# Edits to an antibody Fv against a STAS domain

The surface covered by the binder ran from exposed β-strands, across neighbouring loops, to a short stretch of helix, mixing hydrophobic patches with charged side chains. It belonged to a STAS domain-containing protein from Insolitispirillum peregrinum. All structures and binding effects described here came from prediction, not measurement.

Target sequence: MVEINRSGTEIRLTFDRRQTLAEAEQTKDHLMAALSAGDVQTVWLDCMPTDEMDISFLQLLLAARKMGQARGIAVSLTAPATDALADTLARAGLARPGDGGKGWFDSFWAGGQG

Starting Fv: VH: QVQLQESGPGLVKPSETLSLTCTVSGGSISYSYSLLGWIRQPPGKGLEWIGSITATGSTYYNPSLKSRVTISVDTSKNQFSLKMNSMTAADTAVYYCARLVMKRVFGFPGAYSILVKYWGQGTLVTVSS VL: QSALTQPPSVSGAPGQRVAISCTGSSALIGPSSYVHWYQQLPRTAPKLLIYGTSNRFSGVPDRFSGSQSGTSASLVITGLQPEDEADYFCQSYDRSLSELVFGTGTKVTVL

Computed backbone of the complex, before any changes:
């Protein structure tokens, strides 16, 4: 349920349509493998195909970011959070209120486009 | 799953203004990185991007249409709209509303692309006296 | 002038391979630019098929693949099926002009 692509010191993980608690152990294993691979400077997270998810997925992505920071590996989304990911973030209370549109308290969910 | 549905008149007289609304369901457009657009297709022809809008109201227009196009968003209704002035027979087309996304180019910091993730069903607008 | 050019039509028998080219300027097709592909079945809206040059969107069969080299991109359909008869459009984004640019479209006919 996770596709891995590597180019030099960059790894891209592409998450499949469903990322819920049922998939969490496999998803964690792929994130850990990417963060433990030799000579990696950046891990990219592509959630474009994912349209069904729960809070366990958000927790795994945040844990991967924290582990990346500890290992000197940048972990970033390939795009700002939208659609299913944005709705899940909002339900989890992670959206900042605003008149012209909601942002994210943590710029991680903006893909560093902040 | 996000769904988009166009609504508005199917017949517009020459020189008048087209007004279309897109209603989005299955997801919110209120997030600041939401990107929405309008695309048209004359019968039997190709696709033409009309313009785009963010949830915060920033707009981007096809230069060939910019002088007569206005796109707006109403996040409280989960809707966005197209106005096109001075319609002519050449504007007869199927009009699609669209959910757009930005995607960073893997391996090239600062490079990005924009694509259409979800399309509305389309609505035929005929310009006829 | 920003333009993406595709052949007007291609055809193949069931089970065969067809390829659709998409060519443009280096601003539209190049190392730091993606090409996206849409399928439009008869009398329906287009739908996303390939994004980021080579990534299949959800539910797209693995007989569809995309690639690019130089200023050209390609969509390949292997094991051609009758339901693949449709119009196919490439699309790129011109960052300098902030414009979405669609290709001229290709009709795939299954013989």
């Amino acid at each position: 349920m996770v596709e891995i692509n590597r180019s030099g010191t960059e790894i891209r993980l592409t998450f499949d349509r469903r990322q819920t608690l049922a998939e969490a152990e496999q998803t964690k294993d792929h994130l850990m493998a990417a963060l433990s691979a030799g000579d990696v400077q950046t891990v990219w997270l592509d959630c474009m195909p994912t349209d069904e998810m729960d809070i366990s997925f958000l927790q795994l992505l945040l844990a991967a970011r924290k582990m990346g920071q500890a290992r000197g590996i940048a972990v970033s989304l390939t795009a700002p959070a939208t659609d299913a990911l944005a709705d899940t973030l909002a339900r989890a209370g992670l959206a900042r209120p605003g008149d012209g549109g909601k942002g994210w308290f943590d710029s991680f969910w903006a893909g560093g486009q902040g | 799953q996000v769904q988009l549905q166009e609504s508005g008149p199917g017949l517009v007289k020459p020189s008048e203004t087209l007004s279309l609304t897109c209603t989005v369901s299955g997801g919110s457009i209120s997030y600041s990185y939401s990107l929405l657009g309008w695309i048209r297709q004359p019968p039997g022809k190709g696709l033409e991007w009309i313009g785009s809008i963010t949830a915060t109201g920033s707009t981007y227009y096809n230069p060939s249409l910019k002088s007569r196009v206005t796109i707006s968003v109403d996040t409280s209704k989960n809707q966005f709209s197209l106005k096109m002035n001075s319609m002519t027979a050449a504007d007869t087309a199927v009009y699609y509303c669209a959910r757009l996304v930005m995607k960073r180019v893997f391996g090239f910091p600062g490079a990005y692309s924009i694509l259409v993730k979800y399309w509305g069903q389309g609505t035929l607008v005929t310009v006829s006296s | 002038q920003s333009a993406l050019t595709q052949p007007p039509s291609v055809s193949g028998a069931p089970g065969q391979r067809v390829a659709i080219s998409c060519t443009g300027s280096s601003a539209l097709i190049g190392p730091s630019s993606y090409v996206h592909w849409y399928q439009q079945l008869p009398r329906t809206a287009p739908k996303l098929l390939i994004y980021g040059t080579s990534n299949r969107f959800s539910g797209v069969p693995d007989r569809f693949s995309g690639s690019q080299s130089g200023t050209s991109a390609s969509l390949v359909i292997t094991g051609l099926q009758p339901e693949d008869e449709a119009d196919y459009f490439c699309q790129s984004y011109d960052r300098s002009l902030s414009e979405l640019v669609f290709g001229t479209g290709t009709k795939v006919t299954v013989l």

Numbering is sequential along each chain rather than by an antibody scheme. Residues marked VH or VL are the binder's, and all others are the target's. Each mutant was made from and compared with the reference, meaning the best design up to that point.

## Arginine in place of VH Tyr31, tryptophan in place of VL Asn55

This mutant was predicted to engage the target far less strongly than the reference did. In CDR-H1, VH Tyr31 had rested against Ala86, Asp87, Ala90, Lys102 and Trp104 and hydrogen-bonded to Asp87. Arginine kept only the Ala90 contact, suggesting that a flexible, charged chain filled this site poorly. The CDR-L2 tryptophan reached Arg12 and Thr78, while VH Arg104 lost its packing against Thr78.

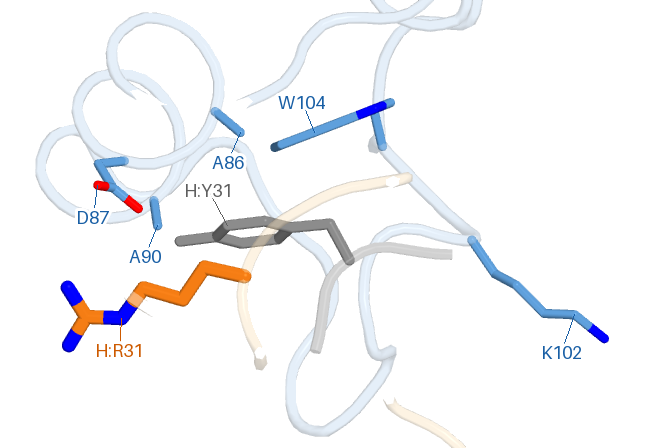
Arginine in place of VH Tyr31 near Asp87, Ala90 and Trp104, with the old side chain gray, the new one orange and target residues blue. In every panel, a dashed line is a polar contact in that particular model; the text counts only contacts that most of the models share.

## Tyrosine in place of VH Ala55, asparagine in place of VH Gly107

With these edits installed, the Fv was expected to be a roughly equivalent binder. The CDR-H2 tyrosine only grazed Gly100 and Gly101, so its bulk added little. In CDR-H3, asparagine traded the glycine's backbone hydrogen bond with Glu10 for a bond to Ser7, apparently an even exchange.

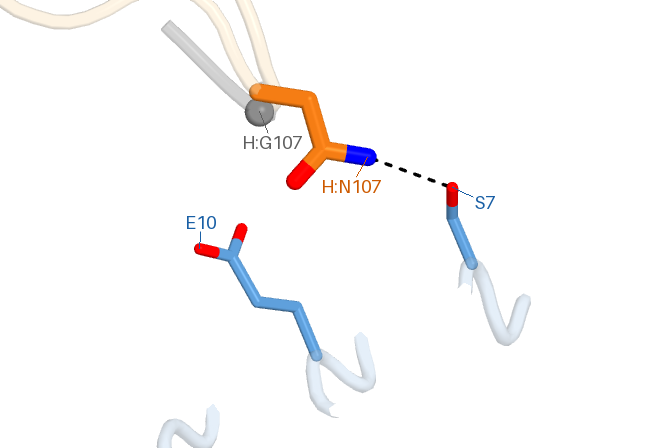
Asparagine in place of VH Gly107, with Ser7 and Glu10.

## Alanine in place of VH Ser32, glycine in place of VL Tyr51

Per the model, binding moved downward relative to the reference. Alanine preserved the CDR-H1 main-chain bond to Lys102 but lacked the hydroxyl for a second bond. The framework residue VL Tyr51 had hydrogen-bonded to Asp46 and packed against it and Met48, and glycine held neither. New contacts elsewhere, with Asn5 and Arg12, seemingly did not compensate.

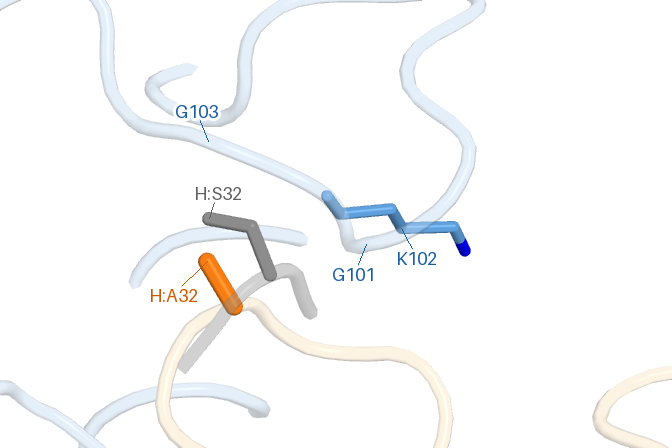
Alanine in place of VH Ser32, with Gly101, Lys102 and Gly103.

## Lysine in place of VH Arg104, proline in place of VH Phe106

These CDR-H3 edits seemed, in the prediction, to favor complex formation, and the mutant became the reference. Lysine reproduced the arginine's packing against Trp44, Thr78 and Gly111 and its bonds to the Thr78 and Gly111 backbones. Proline kept only Trp44 from the phenylalanine's broad footprint. Shedding contacts did not explain the gain, though proline may have stiffened the loop in a useful shape.

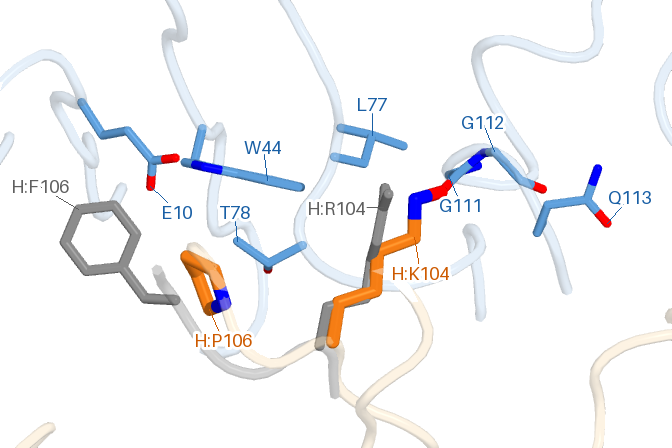
Lysine in place of VH Arg104 and proline in place of VH Phe106, with Glu10, Trp44, Thr78 and Gly111.

## Arginine in place of VH Pro106, tyrosine in place of VL Phe57

Under these edits, the modelled interface became weaker. Arginine gave up Trp44 for a salt bridge with Glu10, and VH Tyr33 lost Trp104. The CDR-L2 tyrosine lay against Met48 and Pro49 just as phenylalanine had. An exposed salt bridge competes with water and may not have repaid the loss of the proline.

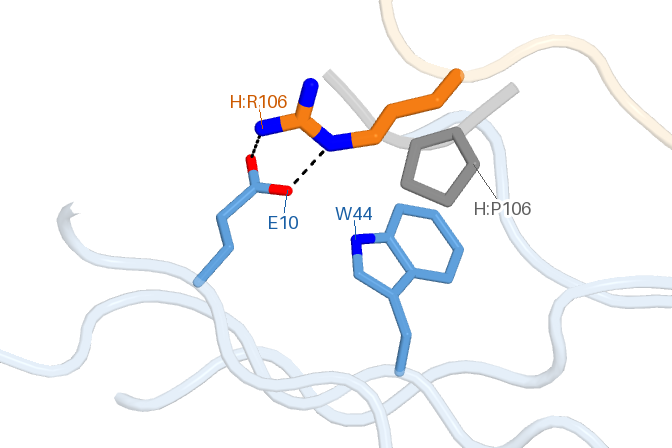
Arginine in place of VH Pro106, with Glu10 and Trp44.

## Arginine in place of VH Tyr31, threonine in place of VL Tyr51

Set against the reference, this mutant was a far weaker predicted binder. It could not be placed reliably on the target, so its contacts were unknown. Removing both rings plausibly loosened two separate footholds, one at the helix and one at Asp46 and Met48.

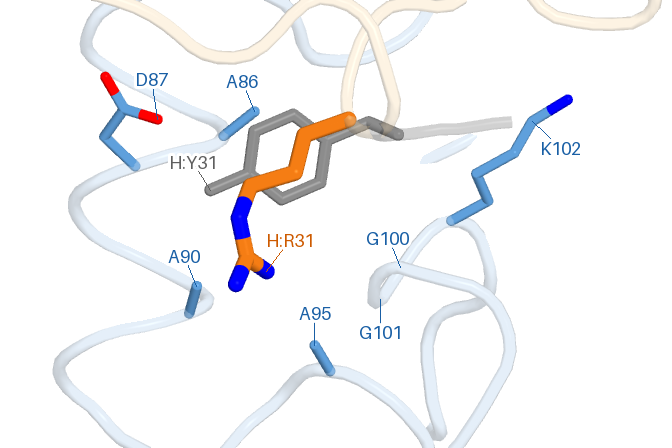
Arginine in place of VH Tyr31, with Ala86, Asp87, Ala90 and Lys102.

## Tyrosine in place of VH Pro106, glutamine in place of VH Tyr118

The mutant was computed to engage the target much less strongly than the reference did. The new tyrosine bonded to Arg12 and packed against it, Trp44 and Thr78, while glutamine lost a marginal CDR-H3 contact with Asp83. Farther away, VH Tyr31 slipped from Ala86 and Trp104 toward Ala95, and VH Ser32 lost its packing on Gly101. Local gains may have come at the price of unseating CDR-H1.

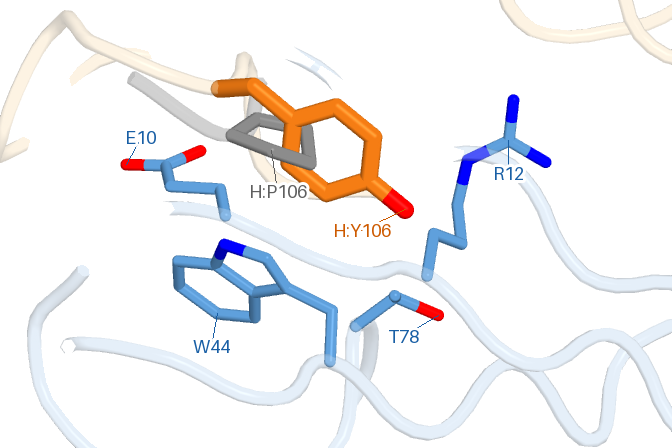
Tyrosine in place of VH Pro106, with Arg12, Trp44 and Thr78.

## Methionine in place of VL Tyr51, glutamine in place of VL Asn55

With this pair installed, the Fv was predicted to be a greatly inferior binder. Methionine packed against Met48 and Pro49 but could not bond to Asp46. Glutamine exchanged the asparagine's hydrogen bond with Arg12 for packing there and bonds to Thr14 and Asp46. Dividing the tyrosine's hydrophobic and polar roles between two flexible side chains appeared to be a poor substitute.

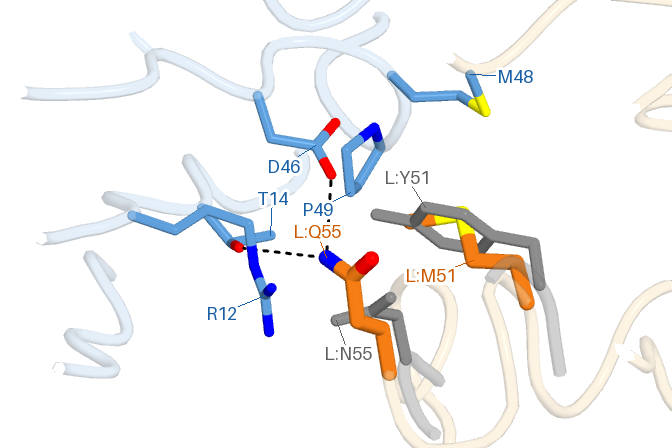
Methionine in place of VL Tyr51 and glutamine in place of VL Asn55, with Arg12, Thr14, Asp46 and Met48.

## Isoleucine in place of VH Tyr31, threonine in place of VH Gly107

Modelled binding shifted downward from the reference. Isoleucine reached only Ala86, abandoning Asp87, Ala90, Lys102 and Trp104. Threonine, like the glycine, merely brushed Glu10. The likelier cause was therefore the missing ring, whose reach a short branched chain could not match.

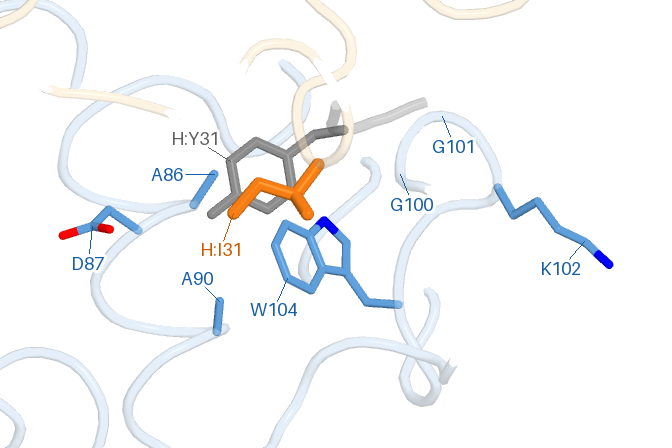
Isoleucine in place of VH Tyr31, with Ala86, Asp87, Ala90 and Trp104.

## Methionine in place of VH Lys103, proline in place of VL Ser58

Relative to the reference, these edits were predicted to favor complex formation, and both were carried forward. VH Lys103 in CDR-H3 had begun with a salt bridge to Asp46 but by now only skimmed it. Methionine sat loosely near Met48, Thr78 and Ala79, perhaps sparing the cost of shielding an unpaired charge from water. The CDR-L2 proline kept the serine's packing against Pro49 and may have offered a better nonpolar match.

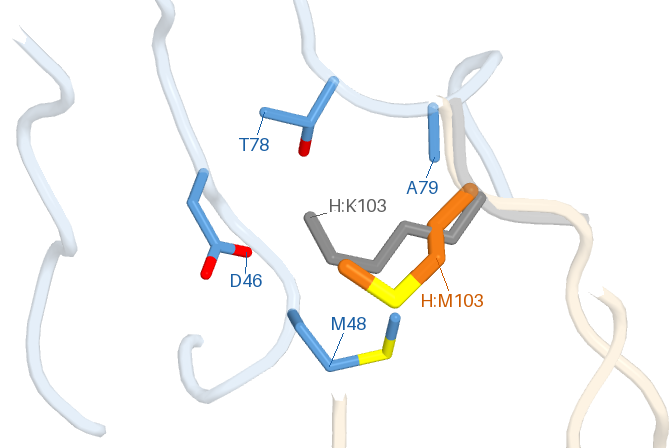
Methionine in place of VH Lys103, with Asp46, Met48, Thr78 and Ala79.

## Isoleucine in place of VH Thr56, aspartate in place of VH Lys117

Under these edits, the computed interface became far weaker, and no dependable binding pose emerged. VH Thr56 in CDR-H2 had hardly met Gly100 and Gly101. VH Lys117 in CDR-H3 had formed a salt bridge with Asp83, packed against Met48 and bonded to its backbone. Aspartate would likely repel Asp83, making the charge reversal the main suspect.

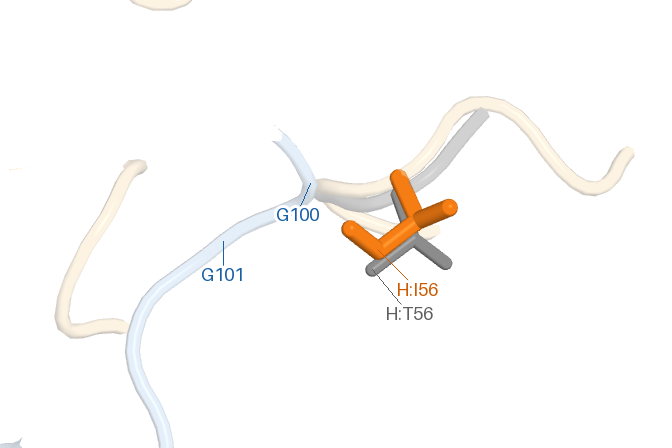
Isoleucine in place of VH Thr56, laid onto the earlier design's pose, with Gly100 and Gly101.

## Phenylalanine in place of VH Tyr31, lysine in place of VL Tyr51

Compared with the reference, this mutant was a weaker binder in the model. Phenylalanine retained most of the ring's packing but lost the Lys102 contact and the hydrogen bond to Asp87. Lysine formed a salt bridge with Asp46 and still touched Met48. Each replacement offered only part of a tyrosine's chemistry, and either could have caused the decline.

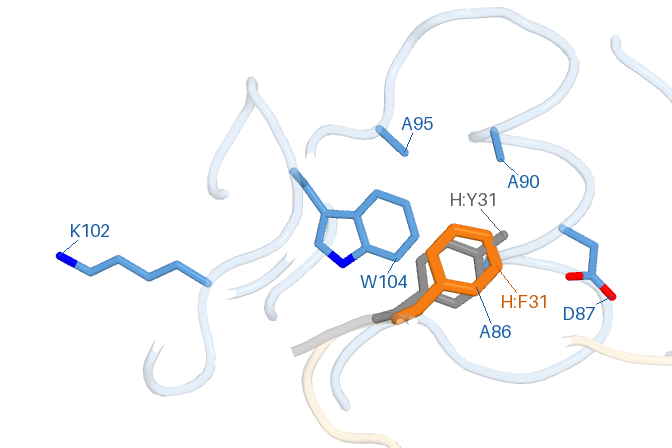
Phenylalanine in place of VH Tyr31, with Ala86, Asp87, Ala90 and Trp104.

## Arginine in place of VH Met102, threonine in place of VL Asn55

This mutant was predicted to engage the target more strongly, and it took over as the reference. The CDR-H3 arginine only grazed Pro80, where methionine had packed, and threonine preserved the hydrogen bond to Arg12. Nearby, VH Met103 gained packing against Thr78 and VH Leu115 against Met48. Any benefit may thus have been indirect, through better seating of CDR-H3.

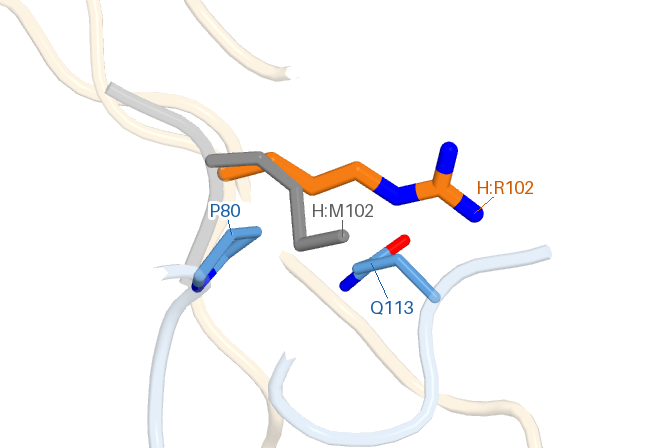
Arginine in place of VH Met102, with Pro80 and Gln113.

## Alanine in place of VH Ser28, isoleucine in place of VL Thr55

With these edits, the Fv was expected to be an essentially equivalent binder, and neither was kept. Alanine stayed at the fringe of Asp87, as the CDR-H1 serine had. Isoleucine packed against Arg12 instead of bonding to it, suggesting that this hydrogen bond was replaceable.

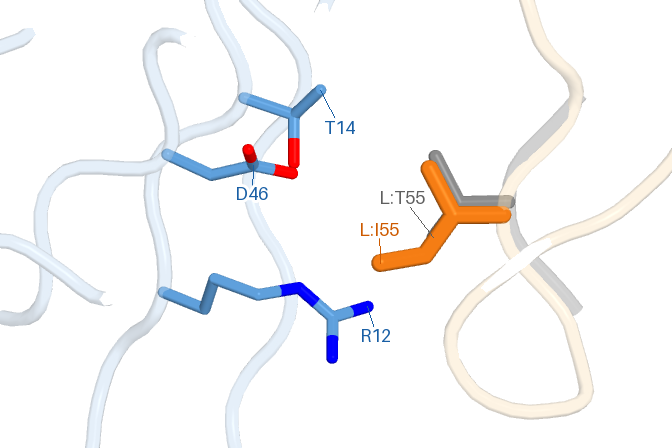
Isoleucine in place of VL Thr55, with Arg12, Thr14 and Asp46.

## Aspartate in place of VH Tyr33, threonine in place of VH Tyr118

Per the model, binding moved neither up nor down appreciably, and the reference stood. The CDR-H1 aspartate kept Pro80 but lost Ala110, and threonine dropped the faint Asp83 contact. VH Ser32 regained packing on Gly101 while VH Arg99 lost Thr82. Neither of these tyrosines appeared essential.

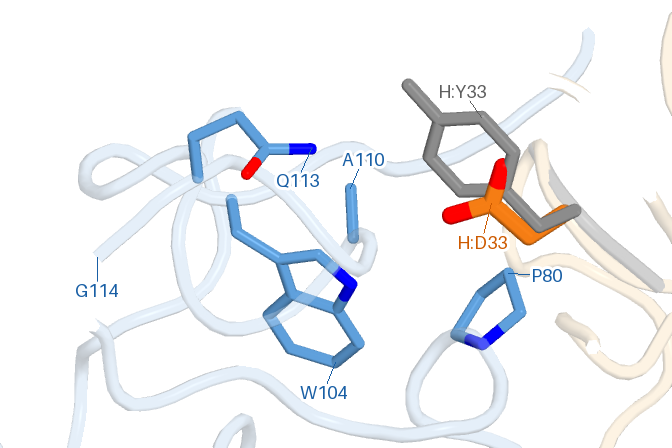
Aspartate in place of VH Tyr33, with Pro80, Trp104 and Ala110.

## Asparagine in place of VH Tyr31, alanine in place of VL Tyr34

These edits seemed to disfavor complex formation in the prediction. Asparagine bonded to the Ala81 backbone but surrendered the ring's packing and the Asp87 bond, probably the larger loss, since VL Tyr34 in CDR-L1 had scarcely reached Arg12. Packing against Thr82, Thr78 and Pro49 also lapsed elsewhere.

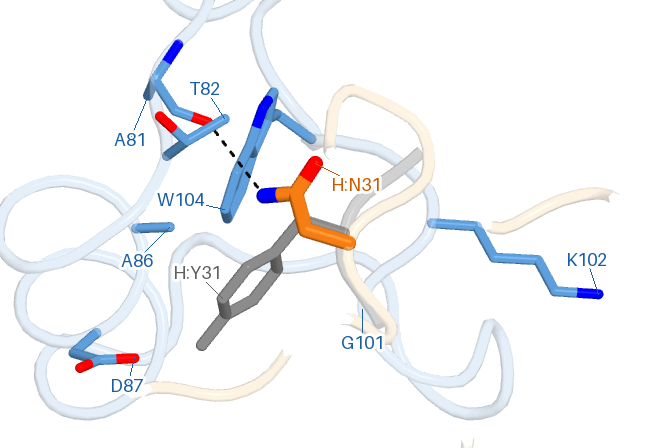
Asparagine in place of VH Tyr31, with Ala81, Ala86, Asp87 and Trp104.

## The resulting design

The best design carried VH Arg102, VH Met103, VH Lys104, VH Pro106, VL Thr55 and VL Pro58. It had a confidently modelled interface and was predicted to bind far better than the starting Fv.

Final Fv: VH: QVQLQESGPGLVKPSETLSLTCTVSGGSISYSYSLLGWIRQPPGKGLEWIGSITATGSTYYNPSLKSRVTISVDTSKNQFSLKMNSMTAADTAVYYCARLVRMKVPGFPGAYSILVKYWGQGTLVTVSS VL: QSALTQPPSVSGAPGQRVAISCTGSSALIGPSSYVHWYQQLPRTAPKLLIYGTSTRFPGVPDRFSGSQSGTSASLVITGLQPEDEADYFCQSYDRSLSELVFGTGTKVTVL

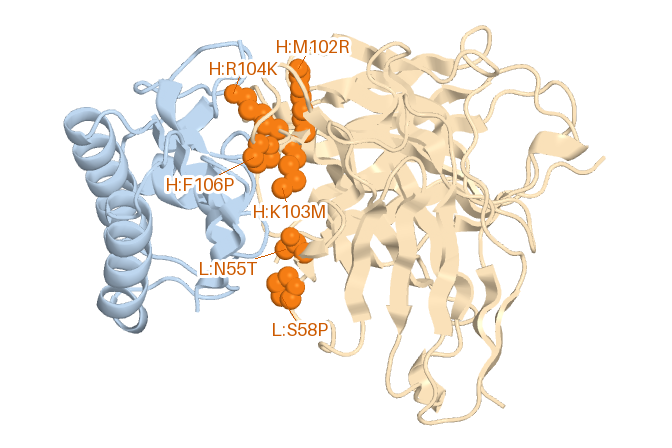
The final complex, with the target pale blue, the binder pale orange and side chains that differ from the start as orange spheres.

## What this target wants

Because edits came in pairs, individual roles remained inferences. The predictions favored two tyrosines, each combining a ring with a hydroxyl: VH Tyr31 against Ala86, Ala90, Trp104 and Asp87, and VL Tyr51 against Asp46 and Met48. Every mutant replacing either fared worse. They also favored positive charge facing Asp83, supplied by VH Lys117 and the untested VH Arg99, with main-chain bonds to Thr78 and Lys102 persisting throughout the improved designs.

The preferred combinations put proline at VH 106 against Trp44, methionine at VH 103 by Thr78 and proline at VL 58 against Pro49. VH 28, 33, 55 and 107 tolerated some change, and VL 55 accepted threonine or isoleucine. The predictions argued against an acid at VH 117, large side chains at VH 106, and trading either central tyrosine for a new polar contact.